# Editing a nanobody against a DUF3240 family protein

The target is a DUF3240 family protein from Leptothrix ochracea: MSATATSVCLNLVLPLAMQDAVVDWLLGHPALQVEFSQHVVSARGPWVRLAPGEEEVQGSATRVQIQLIVERTLAQSITDEMERLFRGADGGYWLTPVERMGAFRVEGQQV

The starting nanobody, numbered sequentially like the target rather than by an antibody scheme: QVQLVESGGGLVQPGRSLRLSCAASGYTVSDSGMAWYRQAPGKQRELVASIFVNGLTLYADSVKGRFTISRDNGKNTVYLQMNSLKPEDTAVYYCNVFFTSYWGQGTQVTVSS

Predicted complex (target, then binder):
Amino acid sequence: MSATATSVCLNLVLPLAMQDAVVDWLLGHPALQVEFSQHVVSARGPWVRLAPGEEEVQGSATRVQIQLIVERTLAQSITDEMERLFRGADGGYWLTPVERMGAFRVEGQQV
Amino acid sequence: QVQLVESGGGLVQPGRSLRLSCAASGYTVSDSGMAWYRQAPGKQRELVASIFVNGLTLYADSVKGRFTISRDNGKNTVYLQMNSLKPEDTAVYYCNVFFTSYWGQGTQVTVSS
Repeated sequence: MSATATSVCLNLVLPLAMQDAVVDWLLGHPALQVEFSQHVVSARGPWVRLAPGEEEVQGSATRVQIQLIVERTLAQSITDEMERLFRGADGGYWLTPVERMGAFRVEGQQV
Repeated sequence: QVQLVESGGGLVQPGRSLRLSCAASGYTVSDSGMAWYRQAPGKQRELVASIFVNGLTLYADSVKGRFTISRDNGKNTVYLQMNSLKPEDTAVYYCNVFFTSYWGQGTQVTVSS
């Protein structure tokens, strides 16, 4: 019985300036068949450093959250890469288990 | 300053082989994953192959079994071995560091009889 071959949701919170590089990488790797989405968030907490001006006044930072569904071991390969390249940068990530997923269209790719 | 320099392109007949090199300076190739992309005239840039720091490799379906990506940390260089070349492989080939805007200038590969 395999206990470990599951998909996870990798959640990334990144500065807006890094969004294009990450999205371009994901789009450039279509063989991974990764489901992902992105949205702008107001981020607070110790992972962010507020830019002078508007962010300091608001007490929050504008960031992008990118969510992608990937197989667990691939998610670790991706986060290992990002930790090395983005060492010291604002933001972070977390993984959540995906207990069940499916596409509404017939015979689509599944993660 | 990071610089990536692609080389090894040229004009070859179908069925022949080429090896492309991506030499890095100001950056250590063992610190991050790297990828080869290609762009034919009038087409969008597409992934050819990538290699993760942990050694995982990924290939476009159109090149699987023919192309091999590899890394030589001692020479600070990433390679693309291209065997059994076809006319549809004709493109400018670029290397790139994962998750960055660090790109090389490209090397032209032309496959024609």

All structures and binding effects described here are computed predictions, not laboratory measurements.

## 1. F52->H

The starting design is the first reference, the best design so far. Its F52, in CDR2, rests against target W25, L74, S77 and E81. Would F52->H disrupt binding?

Yes, predicted binding is far worse, and the mutant has no reliable placement on the target. Histidine's smaller, more polar ring is probably a poor match for the nonpolar W25 and L74. F52 stays.

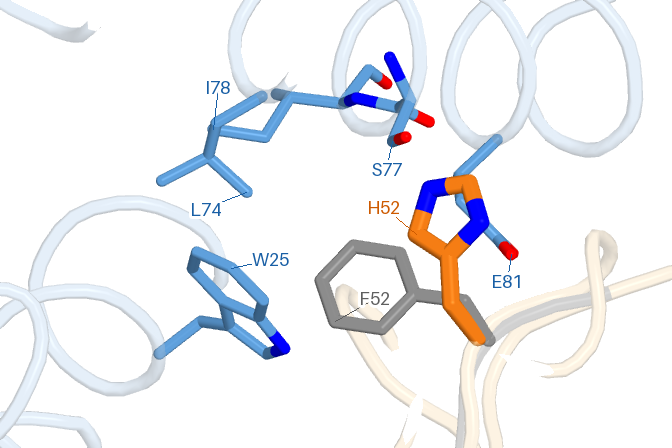
F52->H laid onto the reference pose near target W25, L74, S77 and E81, with the old side chain gray, the new one orange and target residues blue. These views use one predicted model apiece and draw its polar contacts as dashes; some don't hold up in repeat predictions, and the text doesn't count them.

## 2. T100->R

Binder T100, in CDR3, lies against target L85. Does the T100->R mutant lose affinity?

No, it is predicted to gain affinity. Arginine keeps the L85 contact and adds a hydrogen bond to its backbone, so a longer reach and a polar tip may help. Elsewhere, binder F52 gains target I78 and binder F99 gains target E81, while binder D31 and S32 lose hydrogen bonds. This mutant becomes the reference.

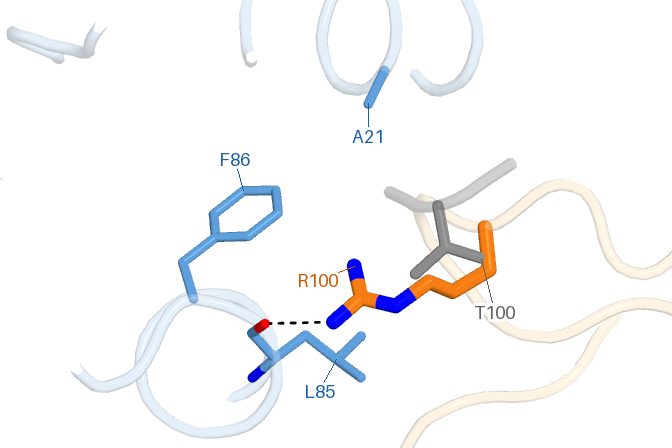
T100->R beside target A21, L85 and F86.

## 3. F52->Y

Binder F52 now touches target W25, S77, I78 and E81. Is F52->Y enhancing, neutral or detrimental?

Neutral, by prediction. Tyrosine trades W25 for L74 and keeps the other contacts. Unlike histidine, it retains the six-membered ring, which seems to be what this site needs. The hydroxyl brings no evident benefit, and F52 stays.

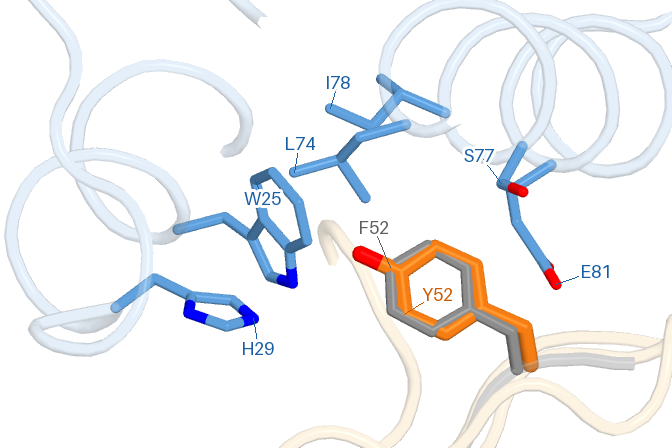
F52->Y among target W25, L74, S77, I78 and E81.

## 4. S32->L

Binder S32, in CDR1, sits against target L85. Does S32->L affect binding?

It seems to: predicted binding improves. Leucine touches both R84 and L85, probably covering the arginine's carbon chain and the neighboring leucine better than a small, polar serine can. Binder V53 and N54 gain contact with the same target helix, though binder R100 loses its hydrogen bond to L85. This mutant becomes the reference.

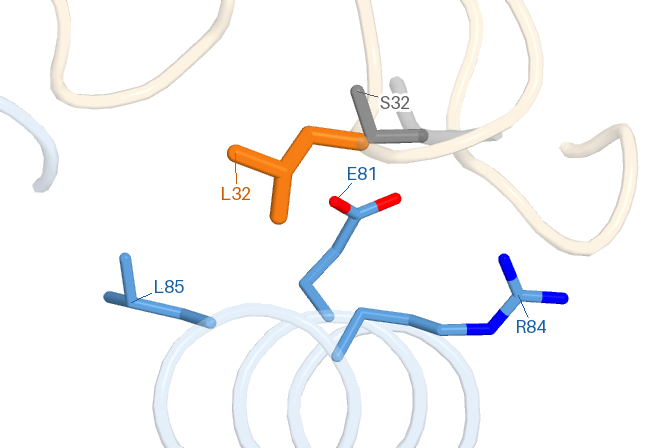
S32->L beside target E81, R84 and L85.

## 5. L32->S/V53->I/N54->D/F99->L

Binder L32 touches target R84 and L85. In CDR2, V53 meets target D80, E81 and R84, and N54 hydrogen-bonds to target S77. In CDR3, F99 nestles among target A21, W25, E81, M82 and L85. Would L32->S/V53->I/N54->D/F99->L disrupt binding?

Yes, modelled binding is much weaker, with no dependable docking. The mutant undoes the helpful leucine, shrinks a well-surrounded ring and puts negative charge near target D80. Any of these could contribute, and none of the edits is kept.

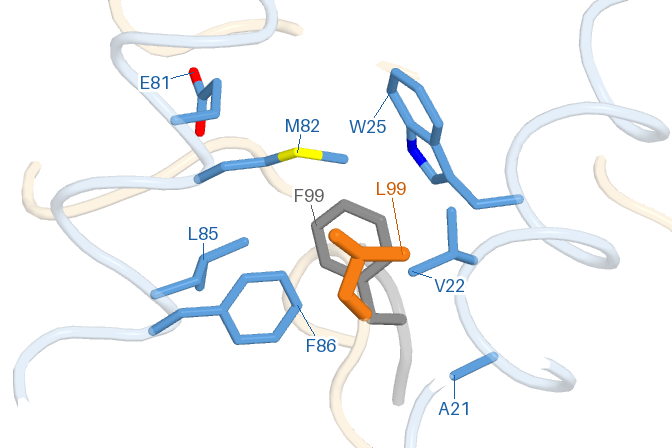
F99->L among target A21, W25, M82 and L85.

## 6. T28->P/L32->P/F99->L/R100->S

In CDR1, binder T28 has no lasting target contact, while L32 meets target R84 and L85. Binder F99 sits by target W25, M82 and L85, and R100 only grazes L85. Does the T28->P/L32->P/F99->L/R100->S mutant lose affinity?

Yes, a large loss is predicted, and its position on the target is uncertain. The prolines may distort CDR1 while the smaller side chains weaken CDR3's hold, but these effects cannot be separated. The reference stands.

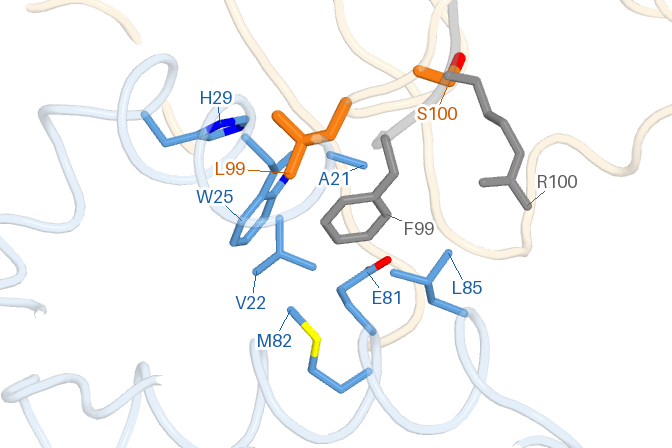
F99->L and R100->S laid onto the reference pose near target A21, W25, M82 and L85.

## 7. N54->S

Binder N54 touches target S77 and hydrogen-bonds to it. Is N54->S enhancing, neutral or detrimental?

Neutral in the model. Serine keeps both interactions, suggesting that a small hydrogen-bonding group is enough here. The edit is not adopted.

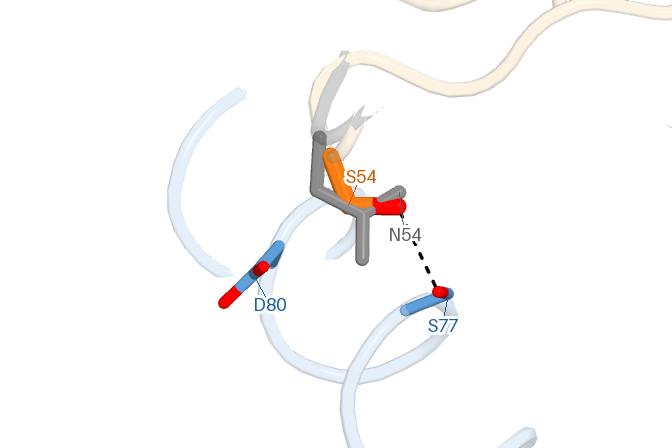
N54->S beside target S77 and D80.

## 8. L56->R

Binder L56, in CDR2, also leans on target S77. Does L56->R affect binding?

It doesn't appear to: predicted binding is about the same. Arginine keeps S77, reaches L74 and hydrogen-bonds to T73, while binder S30 loses a backbone hydrogen bond to target R84. The gains may be offset by that loss or by the cost of ordering a flexible side chain. The reference is unchanged.

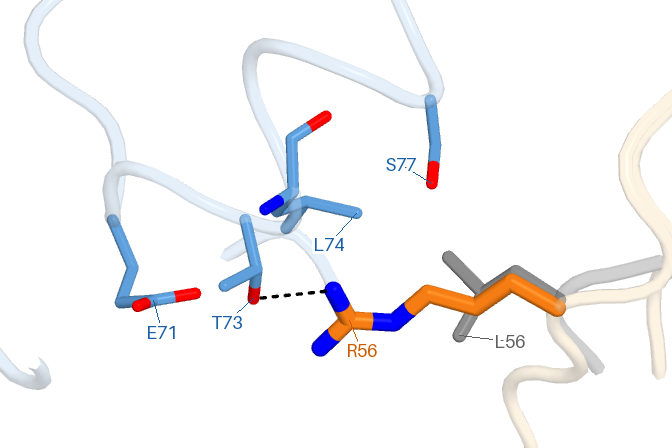
L56->R near target E71, T73, L74 and S77.

## 9. L32->Y/L58->D/Y59->M/F98->D

Binder L32 meets target R84 and L85. In CDR2, L58 touches the target's own L32, and Y59 brushes target A31. In CDR3, F98 lies against target W25, H29 and E81. Would L32->Y/L58->D/Y59->M/F98->D disrupt binding?

Yes, predicted binding falls sharply, and no trustworthy complex emerges. F98->D is a plausible cause, since it removes a ring from W25 and sets an acid beside E81, but the other edits may share the blame. None is kept.

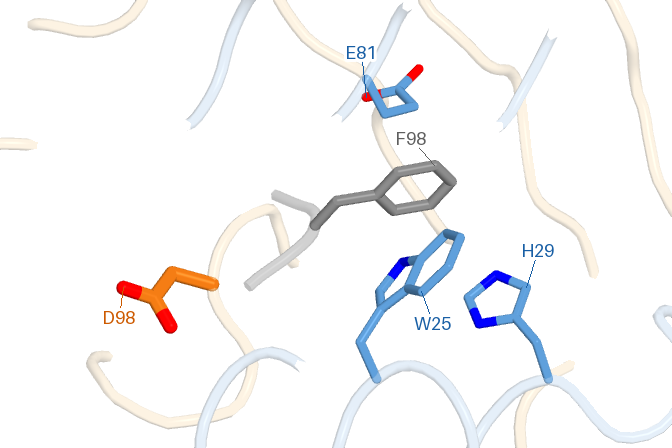
F98->D laid onto the reference pose near target W25, H29 and E81.

## 10. D31->Q/F52->Y/F98->Y/F99->N

Binder D31, in CDR1, makes slight contact with target R84. Binder F52, F98 and F99 all touch target W25 and E81. Does the D31->Q/F52->Y/F98->Y/F99->N mutant lose affinity?

Yes, the computed loss is large, with no reliable binding mode. F52->Y was tolerated earlier, which points to the other edits or their combination. A polar asparagine at 99, facing target M82 and L85, is a likely suspect, though it is not isolated. The reference stands.

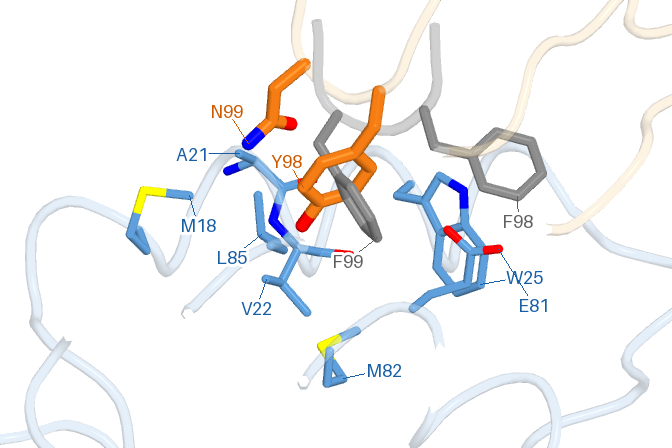
F99->N and F98->Y laid onto the reference pose near target A21, W25, E81, M82 and L85.

## 11. L58->N

Binder L58 rests on target L32. Is L58->N enhancing, neutral or detrimental?

The prediction is neutral. Asparagine is similar in size and keeps the contact, so this spot apparently does not demand a hydrophobic partner. L58 stays.

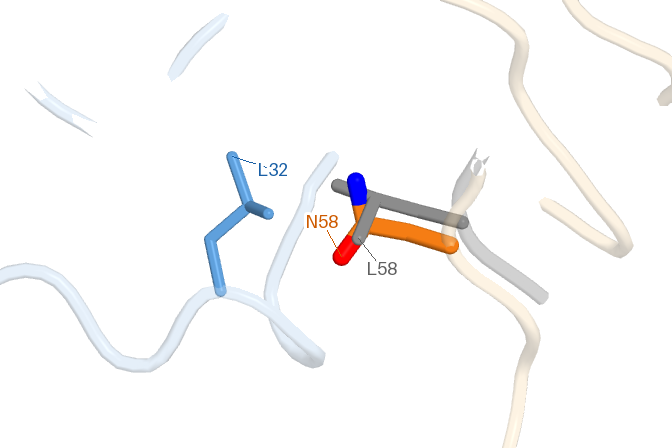
L58->N beside target L32.

## 12. F52->N

Binder F52 contacts target W25, S77 and E81 in the reference. Does F52->N affect binding?

It seems to: predicted binding weakens greatly, and the model cannot place the mutant with confidence. Together with histidine and tyrosine, this suggests that the site needs a large, mostly nonpolar ring. F52 stays.

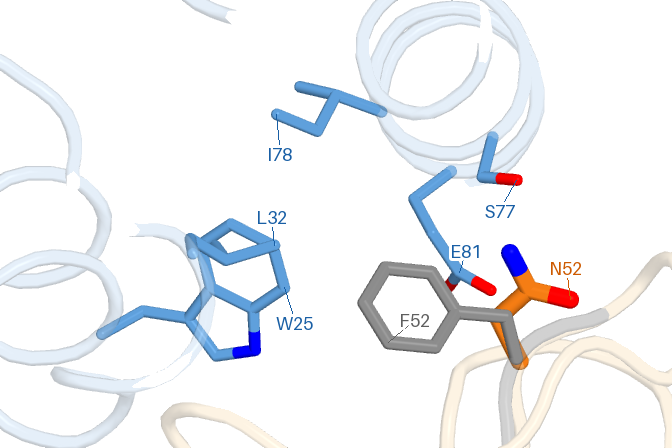
F52->N laid onto the reference pose near target W25, S77, I78 and E81.

## 13. F99->L

Binder F99 is surrounded by target A21, W25, E81, M82 and L85. Would F99->L alone disrupt binding?

Yes, predicted binding is far worse. Leucine keeps most of these contacts, losing E81 and gaining V22, so the contacts hardly explain the size of the drop. A broad, flat ring probably fills the space between the target's helices better than a branched chain. This edit could by itself account for the losses in mutants 5 and 6, and it is not kept.

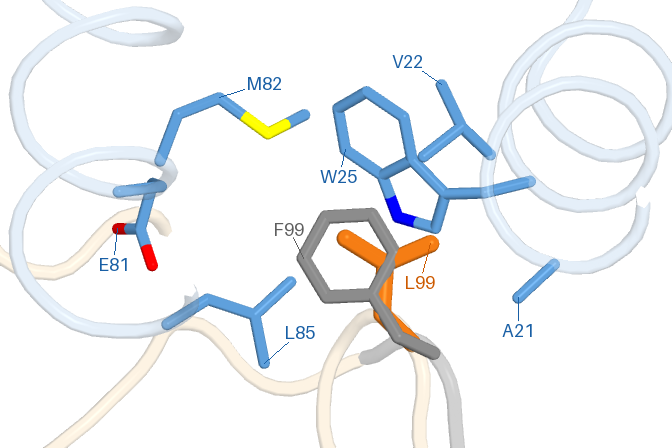
F99->L among target A21, V22, W25, E81, M82 and L85.

## 14. F98->G

Binder F98 lies against target W25, H29 and E81. Does the F98->G mutant lose affinity?

Yes, it is expected to lose a great deal, and its docking is unresolved. Glycine removes the side chain, probably leaving a gap beside W25 and loosening CDR3. F98 stays.

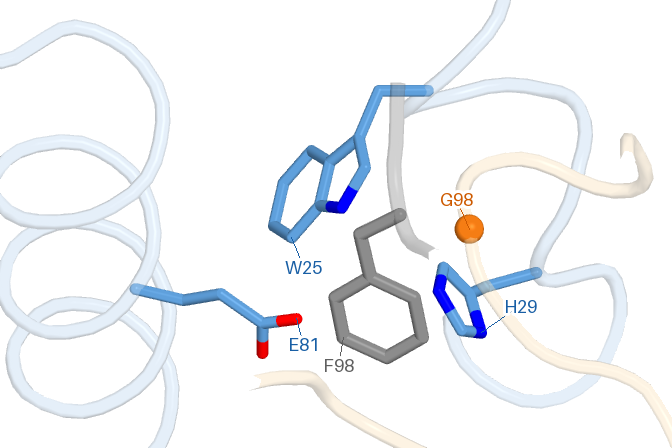
F98->G beside target W25, H29 and E81.

## 15. V53->I/N54->S/L56->R/Y59->S

Binder V53 touches target D80, E81 and R84, and its backbone hydrogen-bonds to E81. Binder N54 and L56 both meet target S77, while Y59 skims target A31. Is V53->I/N54->S/L56->R/Y59->S enhancing, neutral or detrimental?

Enhancing, by prediction. Binder I53 keeps the E81 and R84 interactions but loses D80, S54 hydrogen-bonds to S77, and S59 remains marginal. Binder R56 touches L74, hydrogen-bonds to T73 and now forms a salt bridge with target E71. Elsewhere, binder D31 forms a salt bridge with target R84, and binder F52 gains target H29 and L74.

The charge pairs may explain the gain, but N54->S and L56->R were each neutral alone, and the other edits are never isolated. Credit goes to the set, which becomes the reference.

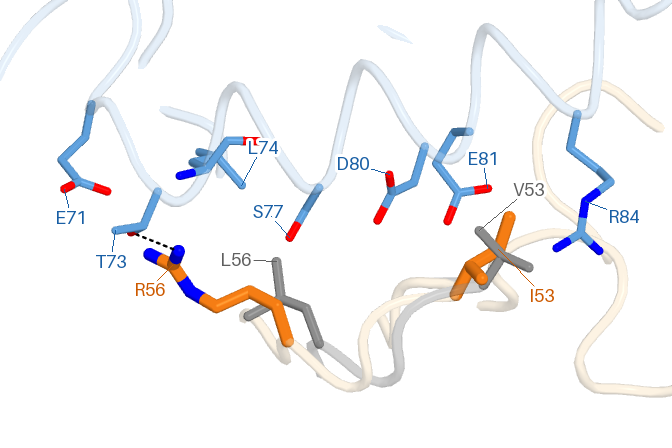
V53->I and L56->R near target E71, T73, L74, E81 and R84.

## 16. R100->L

Binder R100 has only slight contact with target L85. Does R100->L affect binding?

It seems to: predicted binding is much weaker, with no reliable placement. So light a contact does not explain this. Arginine has outperformed both threonine and leucine, perhaps through its charge or its effect on CDR3's shape. R100 stays.

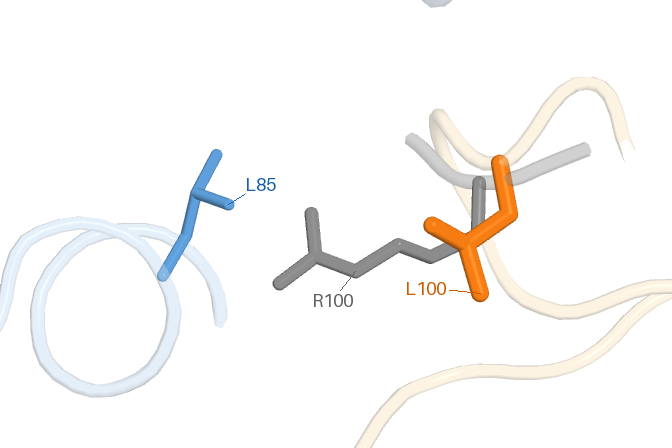
R100->L laid onto the reference pose beside target L85.

## The final design

The best design is mutant 15, which carries S32->L/V53->I/N54->S/L56->R/Y59->S/T100->R. Its interface is modelled with confidence, and it is predicted to bind far better than the start.

Its sequence is: QVQLVESGGGLVQPGRSLRLSCAASGYTVSDLGMAWYRQAPGKQRELVASIFISGRTLSADSVKGRFTISRDNGKNTVYLQMNSLKPEDTAVYYCNVFFRSYWGQGTQVTVSS

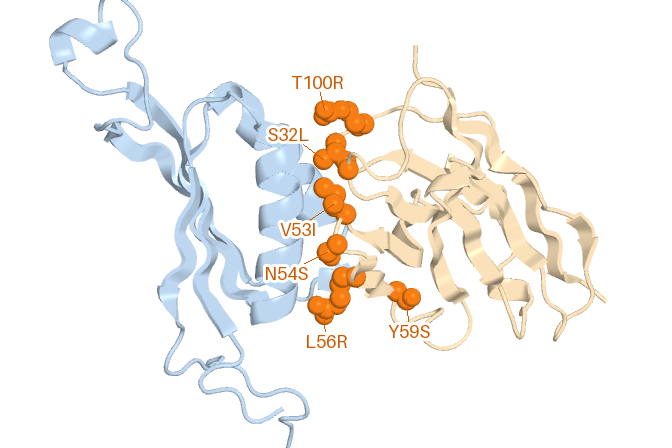
The whole final complex, with the target pale blue, the binder pale orange and side chains that differ from the start as orange spheres.

## What this target wants

The predictions favor an aromatic core at binder positions 52, 98 and 99, gathered around target W25 and E81. Phenylalanine suits all of them, and tyrosine is tolerated at 52. Around this core, they favor leucine at binder 32, against target R84 and L85, and arginine at binder 100.

The best model also has backbone hydrogen bonds from binder G33 and I53 to target E81, and a small polar residue at binder 54 for target S77. Binder D31 and R56 pair with target R84 and E71, although R56 brings a predicted gain only alongside other CDR2 edits. Binder 58 accepts leucine or asparagine.

The predictions argue against smaller side chains in the core, even a hydrophobic leucine at 99, and against leucine at 100. Light contact in a model does not mean a residue is safe to replace.